The target is a bacterial cupin domain-containing protein: MNTANLKDMVKGWFVGGFTPTAFSTQACEVAVKPYQAGDAEAAHYHKIATEVTLVLSGEVEMCGKTWGAGEIIVLEPGDITSFKALSDAVTVVVKVPGALNDKYLVEA

The starting binder is a nanobody, numbered sequentially along its chain: QVQLQESGGGLVQAGGSLRLSCAVSGISVSLLNVYWYRQAPGKQRELVAIIKRDGKTYYADSAKGRFTISRDNTKNTVYLQMDNLKPEDTAVYYCNAVSLYGEYWGQGTQVTVSS

Predicted structure:
């Protein structure tokens, strides 16, 4: 049995091929991400991974729409999204496969 | 074997147009997400446009309203139509394609826009 604590992870990422991690794998990446209202992430895309985001609590803006608790957004490779927390929020993010260096920022 | 071959670059005056081609061999273009990038001397490579397998497109802000990405499945080719060209569009333009089996790059084509 191995254990870890989410507070020791970088930006909520706790499964994947990065360090630190609770479980090292390239099969997927998993995060639980808390946000404060007004937090934002720049527009980006992936070339390899599908990114599945569950809004666990609160409200967020992604892909030009507002999403609330229980809603799931699936972004395929080549899909562009930004992110903005409209309230305090928590998301769960799963990326399949777990491709390191697969996040590409859209400039301007 | 999968290969990408860019063509259609050259010298053009500001306000002019060019059509870049990315000819694909070894795989159907319908199985690819295709990205156009450009890199000016001394600058980082930047995204210009995307066409996904399902036909959805994206344009960087620098390209919106001036550039159009398209795909012709019968010619197995992706195009970048570039209109109203500006000197700041001067760069080497690269096509990049991603499938379930790999990532592929062309050699690049030079676009030079004179004032």
């Amino acid at each position: 049995m191995n254990t870890a604590n989410l507070k020791d992870m970088v930006k909520g990422w706790f499964v994947g091929g990065f360090t630190p991690t609770a479980f090292s794998t390239q099969a997927c990446e998993v995060a639980v991400k808390p946000y404060q209202a007004g937090d934002a992430e720049a527009a980006h895309y992936h070339k390899i991974a599908t990114e599945v985001t569950l809004v666990l609590s609160g409200e967020v803006e992604m892909c030009g729409k507002t999403w609330g608790a229980g809603e799931i957004i699936v972004l395929e490779p080549g899909d562009i999204t930004s992110f903005k927390a409209l309230s305090d929020a928590v998301t769960v993010v799963v990326k399949v496969p777990g491709a390191l260096n697969d996040k590409y920022l859209v400039e301007a | 074997q999968v290969q990408l071959q860019e063509s259609g670059g050259g010298l053009v005056q500001a306000g002019g147009s060019l059509r870049l081609s990315c000819a694909v061999s070894g795989i159907s273009v319908s199985l690819l997400n295709v990205y156009w990038y450009r890199q000016a001397p001394g600058k980082q490579r930047e995204l210009v446009a995307i066409i996904k397998r399902d036909g959805k497109t994206y344009y960087a802000d620098s390209a919106k309203g001036r550039f159009t990405i398209s795909r012709d499945n019968t010619k197995n080719t992706v195009y970048l139509q570039m209109d109203n060209l500006k000197p700041e569009d001067t760069a080497v333009y690269y096509c990049n394609a991603v499938s379930l089996y790999g990532e592929y790059w062309g050699q690049g084509t030079q676009v030079t826009v004179s004032s």

All structures and binding effects here are computed predictions, untested by experiment.

Problem: Would the nanobody be predicted to bind better or worse with the replacements Y35E and E103D?

Solution: Far worse, so the starting design remains the baseline. The binder's Tyr35, in CDR1, rests against the target's Tyr45 and Lys47, while Glu103 in CDR3 forms a salt bridge with that lysine. The variant has no reliable modeled pose. Losing the ring or shortening the acid's reach could each be responsible.

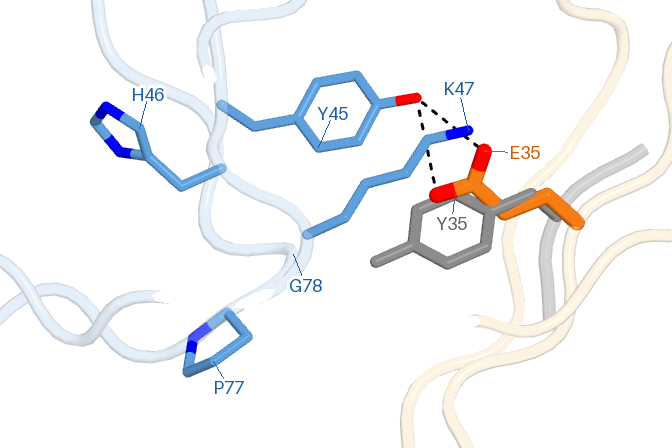
Y35E near the target's Tyr45 and Lys47, with the old side chain gray, the new one orange and target residues blue. Dashes in these pictures mark polar contacts in a single prediction; the text counts only contacts that most of the models share.

Problem: True or false: Y35H with Y58F changes predicted binding very little.

Solution: False; it deteriorates sharply. Histidine shrinks the ring at 35, and phenylalanine removes the hydroxyl from Tyr58, a CDR2 residue lying against the target's Ile80 and Val106. Both look conservative, yet no convincing complex emerges to show which matters.

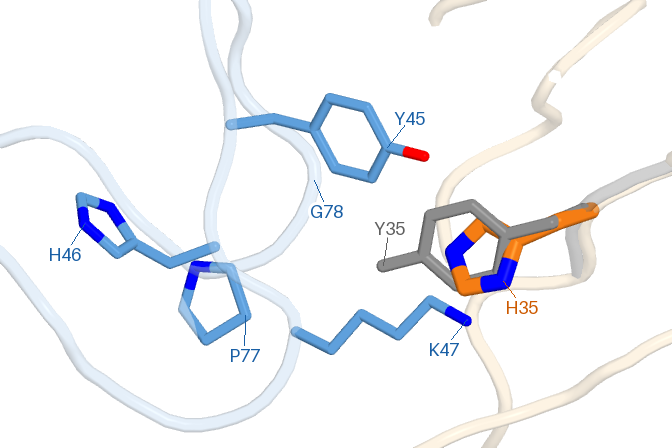
Y35H overlaid on the baseline pose, near the target's Tyr45 and Lys47.

Problem: Is V98A predicted to be beneficial, detrimental or neutral?

Solution: Neutral, and the baseline stays. In CDR3, Ala98 touches the target's Lys47 just as valine does, and the binder's Leu100 picks up contact with the target's Pro97. A methyl group seems sufficient here.

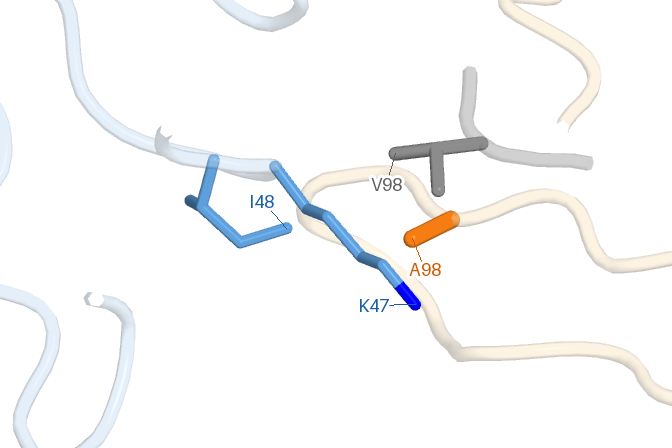
V98A beside the target's Lys47 and Ile48.

Problem: Should K52N, D54E, T57L and Y101L together strengthen or weaken predicted binding?

Solution: They weaken it greatly. In the baseline's CDR2, Lys52 forms salt bridges with the target's Glu76 and Asp79, while Asp54 sits uncomfortably close to Glu76. The binder's Thr57 and Tyr101 make no lasting contact. Removing the positive charge while lengthening the nearby acid plausibly hurts, though the variant's pose is too uncertain to tell.

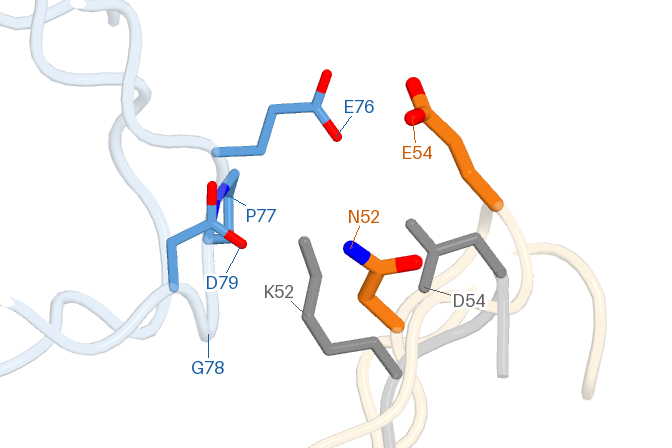
K52N and D54E by the target's Glu76 and Asp79.

Problem: True or false: Y35E, K52A, N96T and E103I leave predicted binding much as it is.

Solution: False; it falls steeply, with no dependable pose. The binder's Tyr35, Glu103 and Asn96, a hydrogen-bonding CDR3 residue, all engage the target's Lys47. These replacements disturb that cluster and also remove the Lys52 salt bridges, so no single one can be blamed.

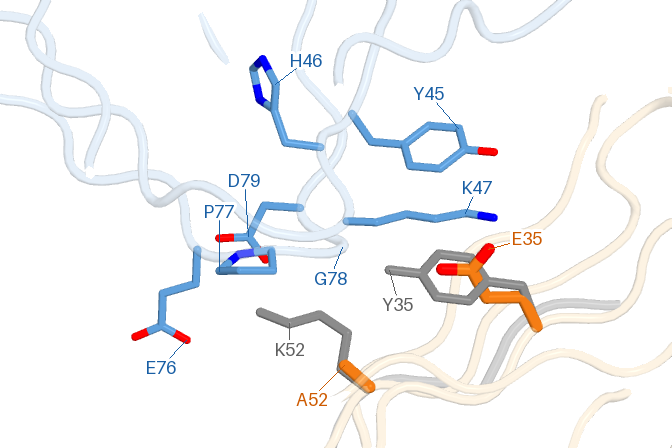
Y35E and K52A overlaid on the baseline pose, near the target's Tyr45, Lys47, Glu76 and Asp79.

Problem: Which label fits the prediction for Y58I: beneficial, detrimental or neutral?

Solution: Detrimental. Ile58 keeps contact with the target's Ile80 but not Val106. The target's Gly78 now meets the binder's Ile50 instead of Lys52, and the binder's Gln44 touches the target's Ala108. Isoleucine may give up the ring's surface without supplying enough in return, and it is not kept.

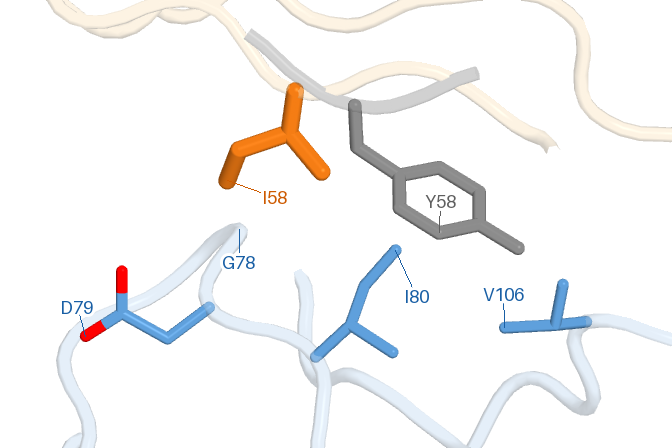
Y58I near the target's Ile80 and Val106.

Problem: Would a variant with Y35R, I50P, Y58A and N96R be expected to bind better or worse?

Solution: Much worse, and it cannot be placed reliably on the target. The baseline's Ile50, in CDR2, nestles against the target's Tyr45 and Ile80. Proline may distort its strand, alanine strips away the ring at 58, and the arginines bring positive charge toward the target's Lys47. Any of these could contribute.

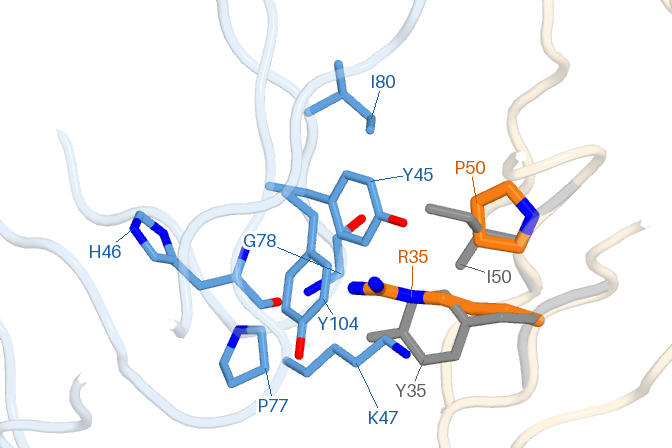
Y35R and I50P overlaid on the baseline pose, near the target's Tyr45, Lys47 and Ile80.

Problem: True or false: L100Q makes little difference to predicted binding.

Solution: False; it improves, and this variant becomes the baseline. Neither leucine nor glutamine at this CDR3 position holds a steady contact with the target, so the contacts don't explain the gain. A polar side chain may simply suit the loop better.

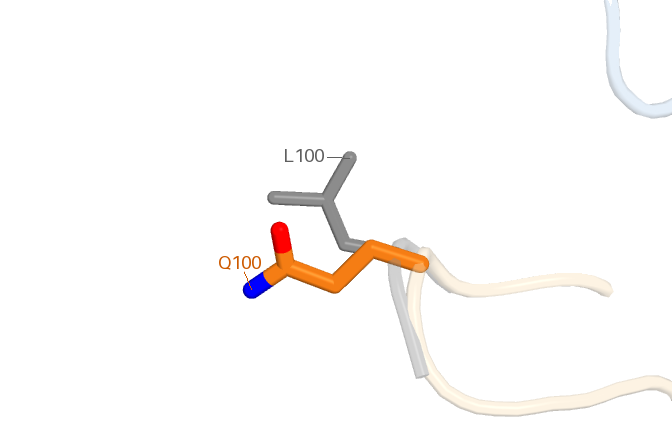
L100Q, with no target residue close enough to be drawn.

Problem: Are L32Y and Y58Q together predicted to be beneficial, detrimental or neutral?

Solution: Beneficial, and both join the baseline. Gln58 lacks tyrosine's contact with the target's Val106, but it still leans on Ile80 and adds a hydrogen bond to that residue's backbone, something isoleucine cannot offer. The binder's Ile50 also gains packing against the target's Tyr45. Position 32, in CDR1, has no steady contact before or after. The new bond is an appealing explanation, though neither replacement is tested alone.

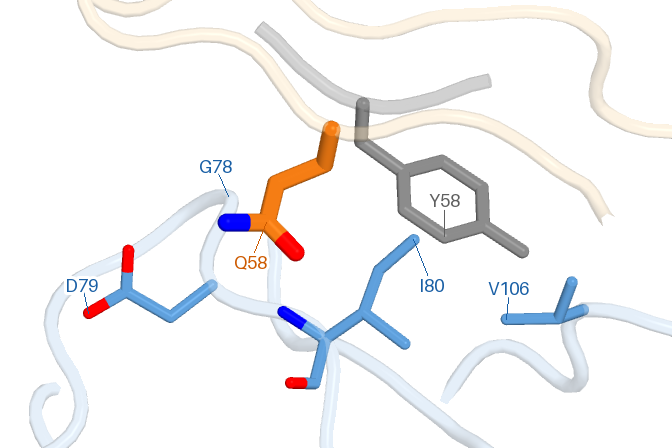
Y58Q near the target's Gly78, Asp79, Ile80 and Val106.

Problem: Would Q58N, Y59F, N96D and V98A give better or worse predicted binding than the baseline?

Solution: Better, and all four are carried forward. Asp96 turns a hydrogen bond with the target's Lys47 into a salt bridge, and Ala98 still touches that lysine, although the binder's framework Tyr37 stops packing against it. The shorter Asn58 bonds to the backbone of the target's Gly78 instead, while staying against Ile80. Position 59, in CDR2, only grazes Ile80 either way. The added charge pairing may help, but the gain belongs to the set.

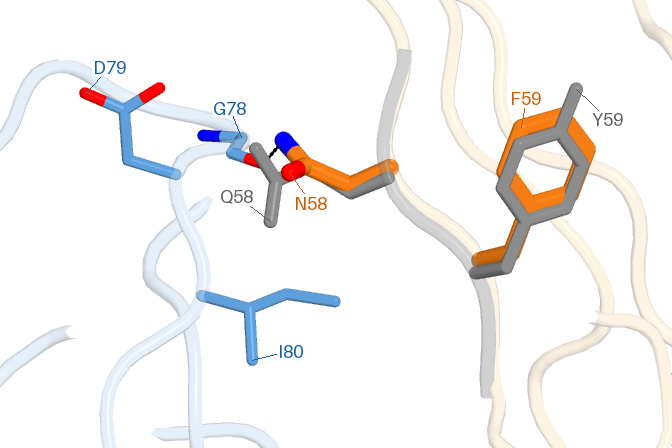
Q58N and Y59F near the target's Gly78, Asp79 and Ile80.

Problem: True or false: D96G has hardly any effect on predicted binding.

Solution: False; it deteriorates, so Asp96 stays. Glycine has no side chain to pair with the target's Lys47, and new packing between the binder's Glu103 and that lysine apparently cannot compensate. This lone replacement supports a real role for the aspartate in the model.

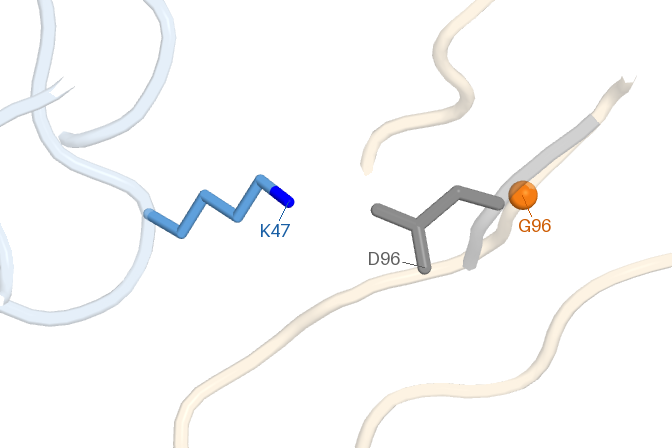
D96G beside the target's Lys47.

Problem: Choose a label for the expected effect of N33F with K52E: beneficial, detrimental or neutral.

Solution: Strongly detrimental, with no trustworthy pose. The binder's Asn33, in CDR1, hydrogen bonds to the backbone of the target's Pro77, which a phenylalanine side chain cannot do. Glu52 would meanwhile face the target's Glu76 and Asp79 with a like charge. Either change could account for the drop.

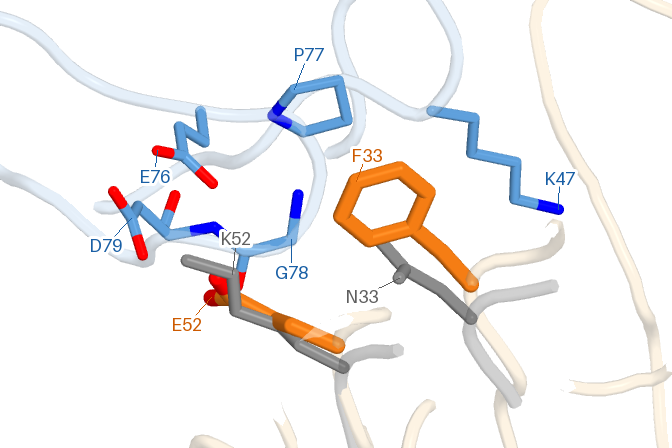
N33F and K52E near the target's Glu76, Pro77 and Asp79.

Problem: Would Y35F, I50K, N58A and E103I raise or lower predicted affinity?

Solution: They lower it substantially and leave the pose unresolved. Lys50 puts a charge where isoleucine fits against the target's Tyr45, Gly78 and Ile80. Ala58 cannot make the side-chain bond to Gly78, and Ile103 cannot form a salt bridge with Lys47. Amid all this, the value of the binder's Tyr35 hydroxyl cannot be judged.

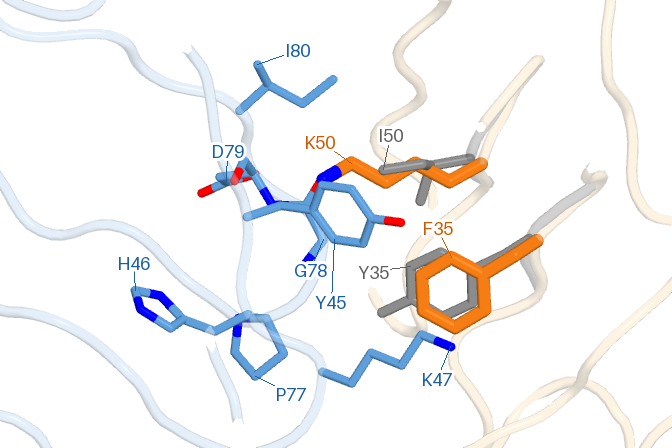
Y35F and I50K overlaid on the baseline pose, near the target's Tyr45, Lys47 and Ile80.

Problem: True or false: predicted binding barely moves with Y35V, I50N, D96E and E103Q.

Solution: False; it worsens greatly, and no credible complex is found. Val35 and Asn50 offer less nonpolar surface to the target's Tyr45. Around its Lys47, one binder acid grows longer and the other loses its charge. Packing and charge pairing may both suffer.

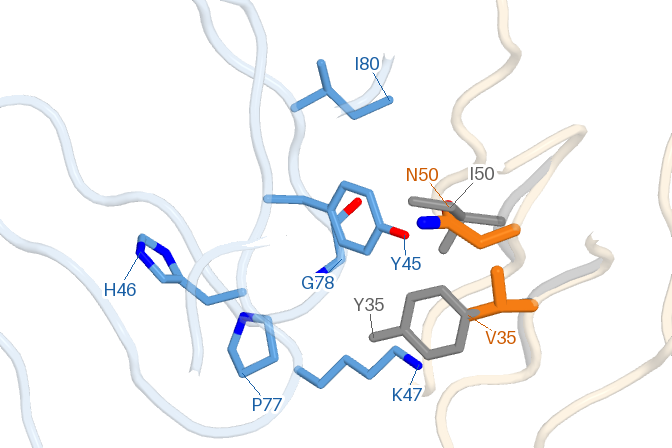
Y35V and I50N overlaid on the baseline pose, near the target's Tyr45, Lys47 and Ile80.

Problem: Does the model rate Y35Q beneficial, detrimental or neutral?

Solution: Detrimental, so the tyrosine stays. Gln35 loses contact with the target's Tyr45 and only brushes Lys47. With nothing else replaced, this suggests that tyrosine's broad ring provides packing a flexible amide cannot match.

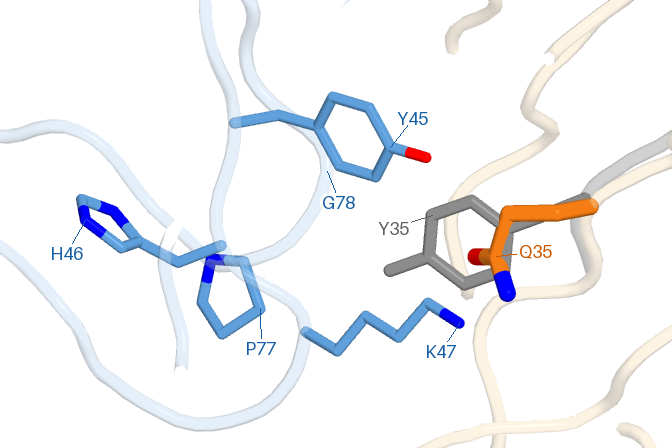
Y35Q near the target's Tyr45 and Lys47.

Problem: Would the reversal F59Y be predicted to bind better or worse?

Solution: Neither; about the same, and the baseline keeps Phe59. Both rings merely skim the target's Ile80, so the hydroxyl seems unimportant. Y59F probably added little to the earlier gain.

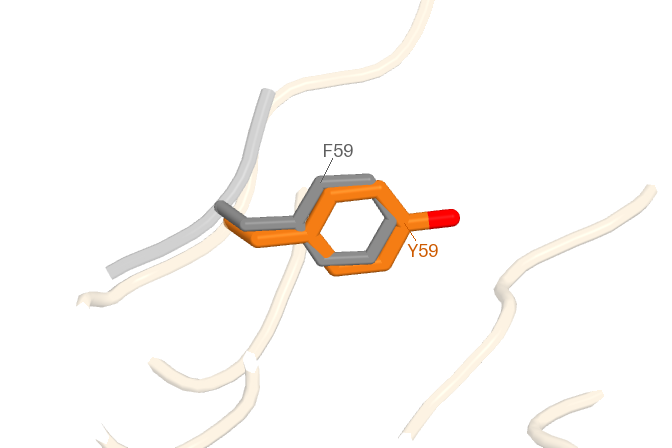
F59Y, with no target residue near enough to be shown.

Problem: True or false: D96Q with A98D changes predicted binding very little.

Solution: False; it deteriorates markedly. Gln96 makes a hydrogen bond to the target's Lys47 in place of a salt bridge. Asp98 touches the lysine without forming one, and the binder's Glu103 loses its own. The placement of an acid appears to matter as much as its presence nearby.

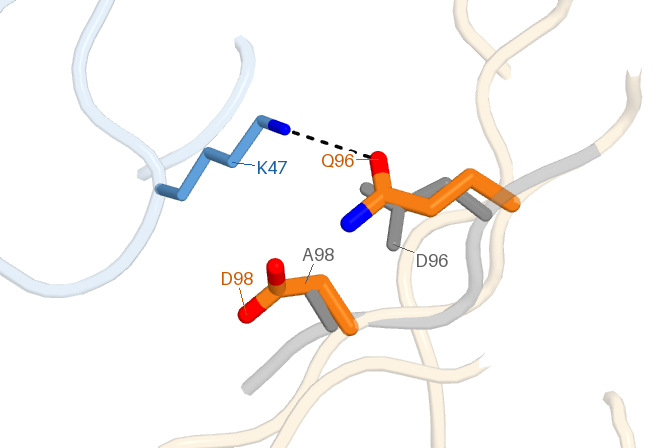
D96Q and A98D beside the target's Lys47.

The best design overall comes from round ten and carries L32Y, Y58N, Y59F, N96D, V98A and L100Q. It has a confidently modeled interface and is predicted to bind far better than the start: QVQLQESGGGLVQAGGSLRLSCAVSGISVSLYNVYWYRQAPGKQRELVAIIKRDGKTNFADSAKGRFTISRDNTKNTVYLQMDNLKPEDTAVYYCDAASQYGEYWGQGTQVTVSS

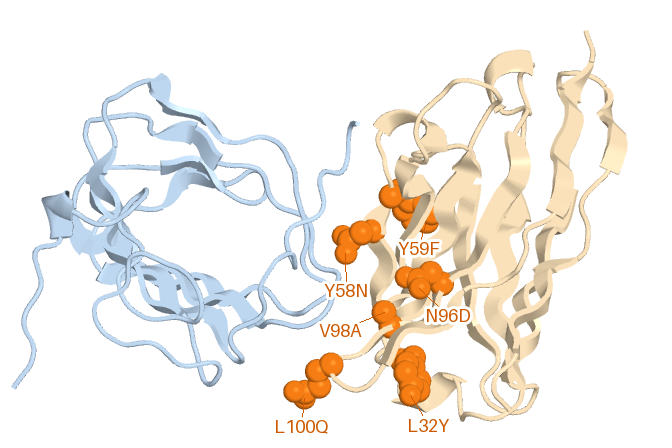
The whole final complex, with the target pale blue, the binder pale orange and side chains that differ from the start as orange spheres.

The predictions favor a binder that surrounds the target's Lys47, with acids at 96 and 103 and a small side chain at 98. Tyr35 packs against the target's Lys47 and Tyr45, and Tyr37 hydrogen bonds to both. Nonpolar Leu47 and Ile50 on the binder add further packing on Tyr45.

Along the target's loop from Glu76 to Ile80, the favored design keeps a positive Lys52 facing the acids, with amides at 33 and 58 bonding to the backbone. Glutamine is preferred to leucine at binder position 100, for unclear reasons, and either tyrosine or phenylalanine serves at 59.

The predictions argue against giving up Tyr35, removing the acid at 96 or shifting it to 98, and placing isoleucine at 58. Replacing Ile50, Lys52 or Glu103 also looks risky, though that evidence comes only from combined replacements.